Designing a minibinder for corrinoid adenosyltransferase

This site on corrinoid adenosyltransferase mixes greasy side chains with charged groups and open backbone, much of it in loops. A binder must cover nonpolar surface while compensating any polar group it takes away from water. Every structure and outcome here comes from computer prediction, not from an assay.

Target sequence: MSLPKEVWEKGYVQVYTGDGKGKTTAGFGLALRAAGAGFKVFIGQFAKGMNYVELQSFARFSDLITLKQLGSDQFIWNDPSPQDLERAALGLKEAKEAVSSGLYKLVILDEANVAVGLKLFSIEALLEVVEAKRPEVELLITGRGAHPLLVERADLVTEMKMIKHYFDQGVIARMGIEC

Starting binder, 72 residues with three helices: QLHLEYGSKEYVEAFRKARKIWKKFKEKNDFYPSRKDVRELHKQFIKEHPELEGVSLEQFQELIPNILAHFP

Predicted starting complex, target first:
């Protein structure tokens, strides 16, 4: 039995934030669900931490999931260079096109909250992307430290609260789990 | 320069010591360090753990992304 192509017409703005692990992983889980429904998905990643192995998994869904690194391909310290700022601005322009083009049913801006916190672009510039969203597009913005203005504008906000963490136990980052 | 192969005893020790220093940093500073912050954290790391003086600034800088991978 084939799934319906699409039945809902109104998309919303949602945010995953908080200090706990799971924000990016949950967003990628939403991408998988949307692709399972036959929807086209755009994932833009703004603040690169490490090379994450789910890139290999998403390549298997390339007919439905477009994943792009929208900022520097290097780790970004809390003193971004002029080149980092320019790349982030171009990435945000591409994100604006993704939410307004009509090509995607779900758009995920991974770590965009972090990009605002690192001052790669302003909260006002991020909100311009939010306001450019076509009505039928679902938009997810992830990252710790979501700006209060984004939280106020969003329709759904989920906080990943750290209760107990492998980091506090001295566990190193492991391929397939943390990266 | 000390050899820090991922997953080795030396790597795990360096990671655990760096983790503790970074954890104290984030309690009073921005979550993400600047390049200047990382240089100061490395100096503190060597001061507190002289047995790890062979861990270069470059190697220490590579530990920071591994620490931060725990949080997305």
């Amino acid at each position: 039995m084939s799934l319906p192509k699409e039945v809902w017409e109104k998309g919303y703005v949602q945010v995953y934030t908080g200090d706990g692990k799971g924000k990016t992983t949950a967003g990628f889980g939403l991408a998988l669900r949307a692709a399972g429904a036959g929807f086209k998905v755009f994932i833009g990643q703004f603040a690169k931490g490490m090379n994450y192995v789910e890139l290999q998994s998403f390549a298997r869904f390339s007919d439905l999931i477009t994943l792009k690194q929208l900022g520097s391909d290097q780790f970004i310290w809390n003193d971004p260079s002029p080149q980092d700022l320019e790349r982030a601005a171009l990435g945000l322009k591409e994100a604006k096109e993704a939410v307004s083009s009509g090509l995607y049913k779900l758009v995920i801006l991974d770590e965009a909250n972090v990009a605002v916190g690192l001052k790669l672009f302003s909260i006002e510039a991020l909100l311009e992307v939010v306001e450019a969203k076509r009505p039928e597009v679902e938009l997810l913005i992830t990252g710790r430290g979501a700006h209060p203005l984004l939280v106020e504008r969003a329709d759904l906000v989920t906080e990943m609260k750290m209760i107990k963490h492998y980091f506090d136990q001295g566990v190193i980052a492991r391929m397939g789990i943390e990266c | 320069q000390l050899h820090l192969e991922y997953g080795s005893k030396e790597y795990v020790e360096a990671f655990r010591k760096a983790r503790k220093i970074w954890k104290k940093f984030k309690e009073k500073n921005d979550f993400y360090p600047s390049r200047k912050d990382v240089r100061e954290l490395h100096k503190q790391f060597i001061k507190e753990h002289p047995e790890l003086e062979g861990v270069s600034l470059e190697q220490f800088q590579e530990l920071i992304p591994n620490i931060l991978a725990h949080f997305p």

Each design is made from the current lead, which is initially the starting binder. Target residues are marked as such, and all others belong to the binder.

Design 1. Problem: R16 hydrogen-bonds to the backbone of target G170, S34 touches target D79, P65 meets target F75, and H70 hydrogen-bonds to the backbone of target V171. How does R16Y/S34H/P65I/H70F fare? Solution: It ranks worse. F70 reaches target I172 and A173 but cannot make histidine's side-chain hydrogen bond, and Y16 has no lasting contact. The lost bonds may outweigh the contacts added at 34, 65 and 70.

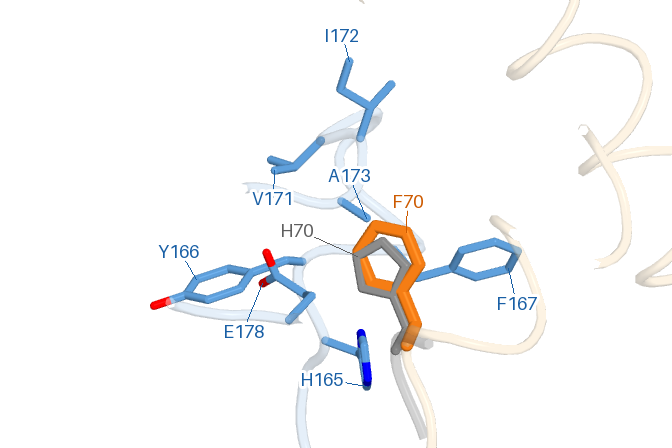
H70F near target H165, F167 and V171, with the old side chain gray, the new one orange and the target blue. These views use one predicted model apiece and draw its polar contacts as dashes; the text counts only contacts that most of the models share.

Design 2. Problem: R35 forms a salt bridge with target D79, Q61 touches target W77, H70 lies against target H165, and the terminal P72 shares a backbone hydrogen bond with target G22. What follows from R35M/Q61I/H70W/P72Y? Solution: Computed binding goes down. The binder shifts, with W70 at target F167 and D168, and Y72 at target V114, L118 and R144. Uncharged M35 loses the salt bridge, and the larger rings may not fit the original arrangement.

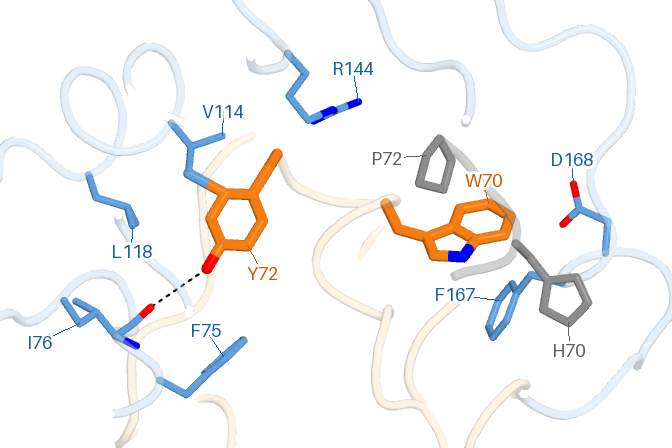
H70W/P72Y near target L118, R144, F167 and D168, with the old binder laid onto the new pose.

Design 3. Problem: F15 covers target V171 and I172, D30 hydrogen-bonds to target N78, Q61 meets target W77, and A69 touches target M50. Where does F15I/D30L/Q61Y/A69E stand? Solution: It underperforms in silico. In a shifted pose, I15 moves to target F167, L30 loses the hydrogen bond, and E69 only grazes target K21. Any of these could contribute.

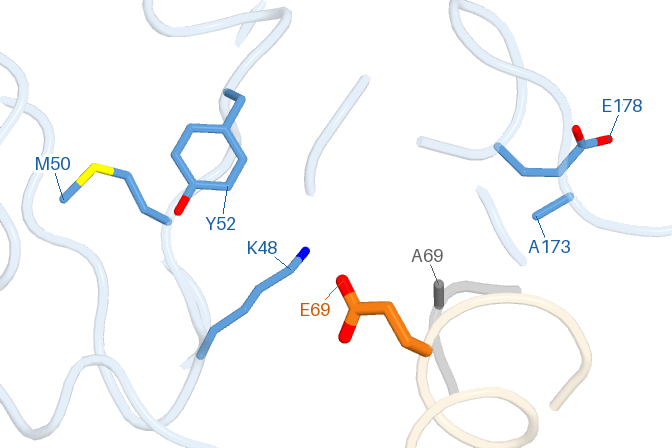
A69E with target K48, M50, Y52 and E178.

Design 4. Problem: In helix 1, Y11 rests on target I172 and R16 bonds to target G170, while P33 and P65 lie against target W77 and F75, respectively. What does Y11N/R16V/P33A/P65S do? Solution: It is predicted to destabilize the complex greatly. All those contacts fade or vanish, although A33 keeps its backbone bond to target N78. The smaller or more polar replacements probably leave too much nonpolar surface uncovered.

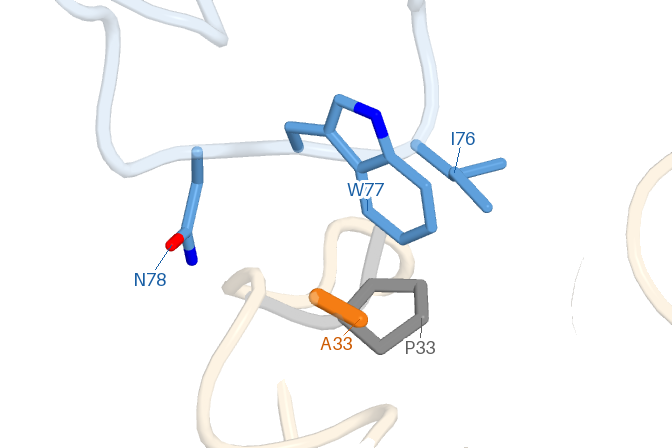
P33A beside target I76, W77 and N78.

Design 5. Problem: F15 contacts target V171 and I172, and R35 in helix 2 lies along target W77 while pairing with target D79. How does F15I/R35Y compare? Solution: It ranks far worse. I15 retains only target I172. Y35 still meets target W77 and bonds through its backbone to target D79, but the salt bridge is gone. Losing the charge, the phenylalanine ring or both could explain the drop.

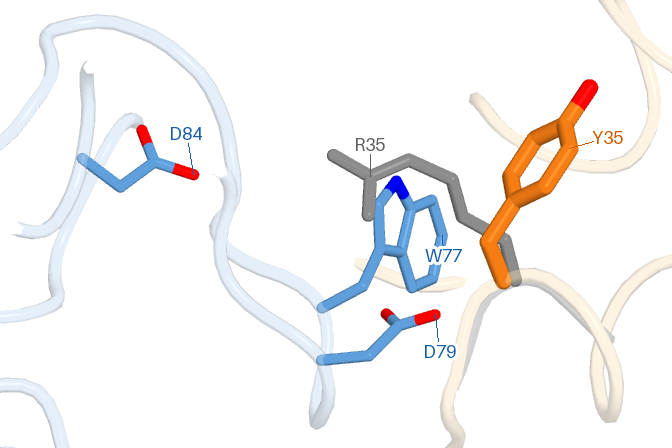
R35Y with target W77, D79 and D84.

Design 6. Problem: Loop residue Y32 touches target V114, L118 and R144, and A69 in helix 3 touches target M50. What is expected of Y32I/A69P? Solution: By the model, it is much less likely to bind. I32 contacts target F75, W77 and L118, while P69 finds no stable partner. Proline lacks the amide hydrogen a helix uses and may distort helix 3, though the two substitutions are not separated here.

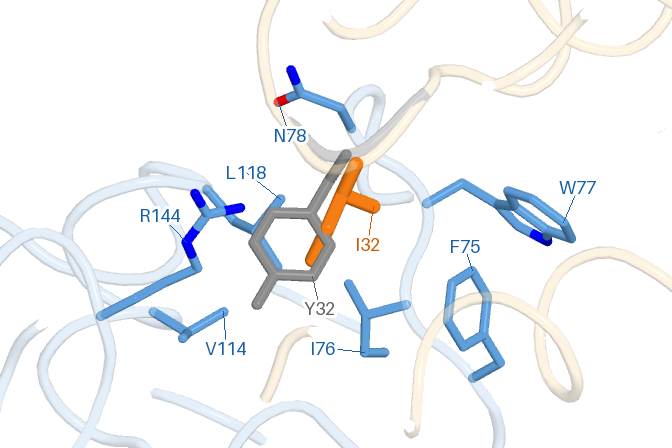
Y32I among target F75, W77, L118 and R144.

Design 7. Problem: I67 leans on target F167, and P72 bonds to the backbone of target G22. Does I67M/P72V change the ranking? Solution: It ranks about the same. M67 keeps the same partner, and the V72 backbone bonds to target K23 and T24 instead. Both look like exchanges of comparable interactions, and neither is carried forward.

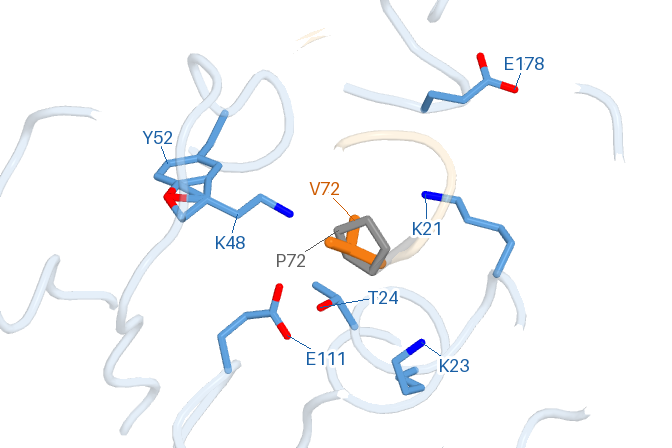
P72V near target K21, K23 and T24.

Design 8. Problem: Binder K23 forms a salt bridge with target D168, and A69 sits against target M50. What happens with K23V/A69N? Solution: Computed binding holds roughly steady, and the current lead stays. V23 touches target F167 and N69 touches target C179. Either the salt bridge matters little or the new contacts offset its loss.

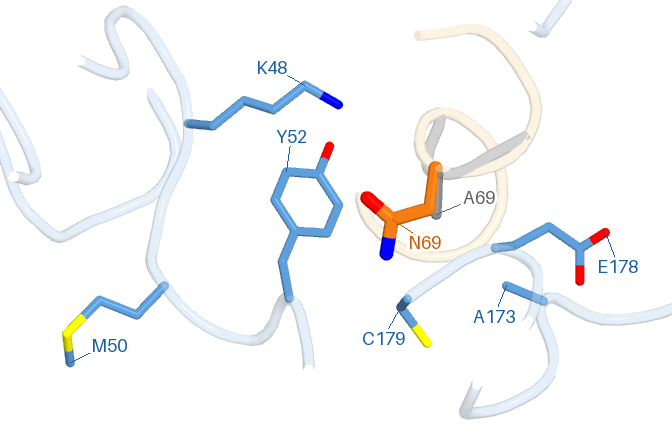
A69N with target M50, E178 and C179.

Design 9. Problem: Y32 contacts target V114, L118 and R144, I46 in helix 2 has no consistent partner, A69 meets target M50, and P72 bonds to target G22. How does Y32I/I46L/A69K/P72V perform? Solution: It outperforms the start in silico and becomes the current lead. I32 nestles against target F75, W77, N78 and L118, and K69 reaches target Y52, A173, E178 and C179. L46 stays off the interface, and V72 keeps the backbone bond. Lysine's length and charge plausibly suit a patch containing glutamate. Since design 6 also has Y32I, proline now looks the likelier cause of that drop.

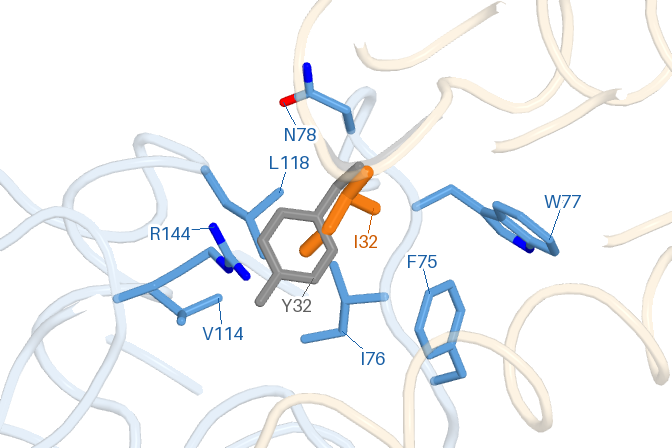
Y32I beside target F75, W77, N78 and L118.

Design 10. Problem: D30 bonds to target N78, S34 touches target D79, P65 covers target F75 and W77, and H70 bonds to target H165 and V171. What does D30S/S34K/P65M/H70W bring? Solution: The design ranks worse. S30, K34 and M65 preserve their predecessors' contacts, whereas W70 touches more of the target but loses the hydrogen bonds. As in design 1, extra bulk here seems a poor trade for polar pairing.

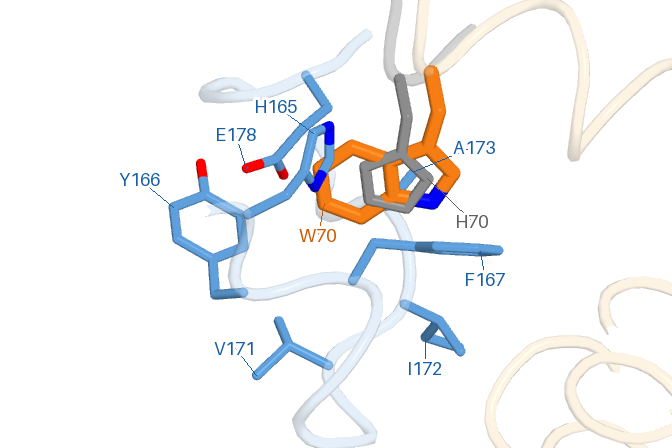
H70W among target H165, F167, V171 and E178.

Design 11. Problem: S34 adjoins target D79, and R35 pairs with that carboxylate while touching target W77. What is the effect of S34T/R35K? Solution: Predicted stability is essentially unchanged, so the current lead stays. T34 adds contact with target N78, and K35 keeps both neighbors without the salt bridge. A gain and a loss may cancel.

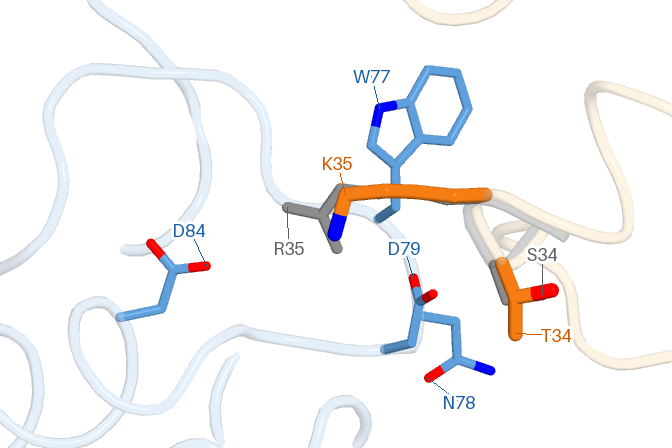
S34T/R35K with target W77, N78 and D79.

Design 12. Problem: Binder K23 engages target F167 and D168, Q61 touches target W77, N66 skims target A173, and F71 sits against target M162, H165 and F167. How does K23V/Q61Y/N66Y/F71K fare? Solution: Computed binding falls sharply. The model cannot place the binder reliably, so contacts offer no explanation. K23V is tolerated in design 8, and putting a charge in F71's largely nonpolar surroundings is one plausible cause.

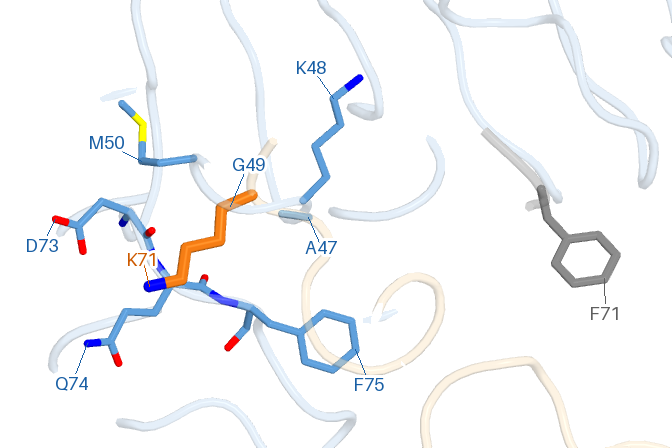
F71K laid onto the earlier design's pose, with target K48, M50 and F75.

Design 13. Problem: F15 rests on target I172, and R16 hydrogen-bonds to the backbone of target G170. What comes of F15R/R16A? Solution: It underperforms badly in silico. No dependable binding arrangement emerges. Presumably, placing a charge at a greasy contact while removing the neighboring hydrogen-bond donor loosens helix 1 from the target.

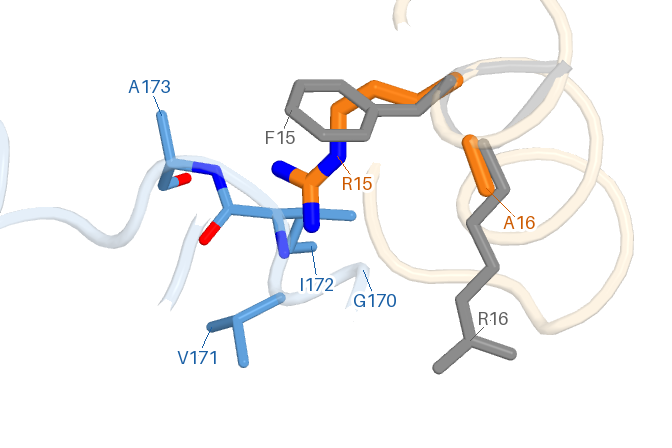
F15R/R16A laid onto the earlier design's pose, near target G170, V171 and I172.

Design 14. Problem: P33 touches target W77, K69 spans target Y52, A173, E178 and C179, H70 bonds to target H165 and V171, and V72 bonds to target G22. Where does P33F/K69S/H70Y/V72A land? Solution: It ranks far worse. F33 keeps proline's contacts, Y70 adds a bond to target A173, and A72 bonds to target K23 and T24. S69 exchanges all of lysine's contacts for a backbone bond to target K21. That loss may matter, but the contacts do not clearly explain so large a drop.

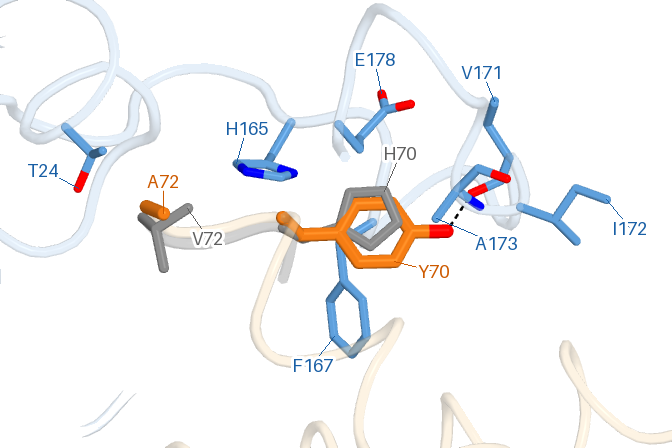
H70Y/V72A with target T24, H165, V171 and A173.

Design 15. Problem: F15 contacts target I172, and loop residue F31 lies against target R144. What does F15L/F31Y do? Solution: It is predicted to destabilize the complex severely. Both residues keep their partners, so their own contacts leave this unexplained. Nearby, Y11 loses target I172, suggesting that the F15 ring may help position helix 1, although F31Y could also contribute.

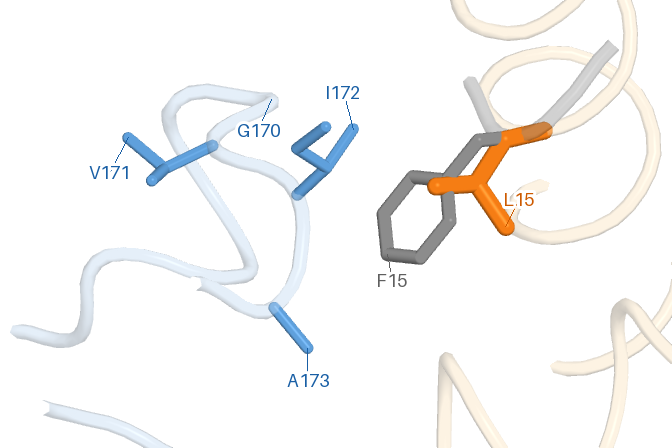
F15L beside target G170, V171 and I172.

Design 16. Problem: S34 touches target D79, and N66 in helix 3 only brushes target A173. How does S34T/N66M compare? Solution: Computed binding goes up, making this the current lead. T34 adds target N78, and M66 lightly touches target A173 and C179, while K69 loses target Y52 and A173. Threonine's extra methyl may improve the fit, here with R35 intact, but neither substitution is tested alone.

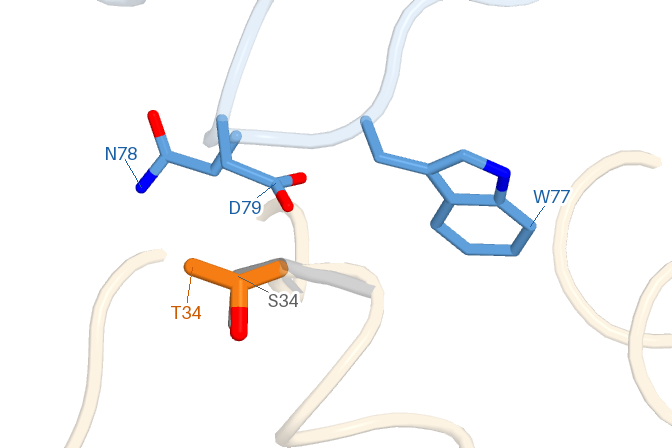
S34T next to target W77, N78 and D79.

Design 17. Problem: R35 pairs with target D79, and both R35 and Q61 touch target W77. What results from R35K/Q61M? Solution: By the model, it is about equally likely to bind, and the current lead stays. K35 retains the salt bridge this time, and M61 still meets the tryptophan. Preserving the charge and the ring contacts probably accounts for the tie.

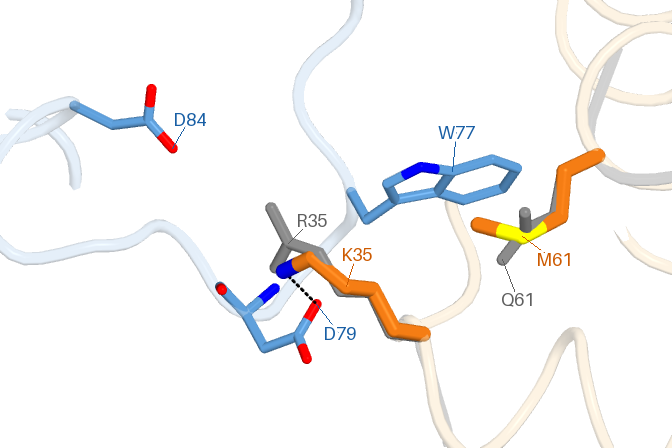
R35K/Q61M with target W77, D79 and D84.

The best overall is design 16, which carries Y32I/S34T/I46L/N66M/A69K/P72V. It ranks far better than the start, and its interface is predicted with confidence.

Final sequence: QLHLEYGSKEYVEAFRKARKIWKKFKEKNDFIPTRKDVRELHKQFLKEHPELEGVSLEQFQELIPMILKHFV

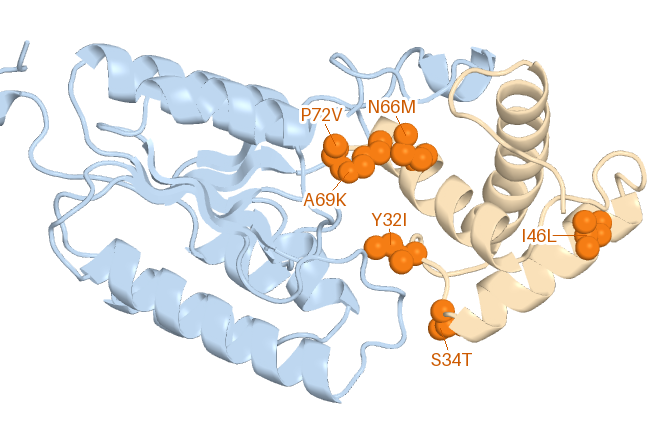
The final complex, with the target pale blue, the binder pale orange and side chains that differ from the start as orange spheres.

The predictions favor a binder that holds two regions of the target, though combined substitutions make each position's role an inference. At the target loop from F75 to D79, they favor compact nonpolar residues against the rings (I32, P33, P65), backbone hydrogen bonds to target N78, threonine at 34, and arginine or lysine at 35 facing the aspartate.

Along the target stretch from M162 to C179, they favor aromatic rings at 11, 15 and 71, with R16 and H70 hydrogen-bonding to the target backbone. Long side chains, methionine at 66 and lysine at 69, accompany the gains. Positions 23, 61, 67 and 72 tolerate some variation.

The changes to avoid are those found only in designs with lower computed binding, notably replacing F15, R16, P33 or P65, removing the charge at 35, enlarging the ring at 70, and introducing proline at 69 or lysine at 71.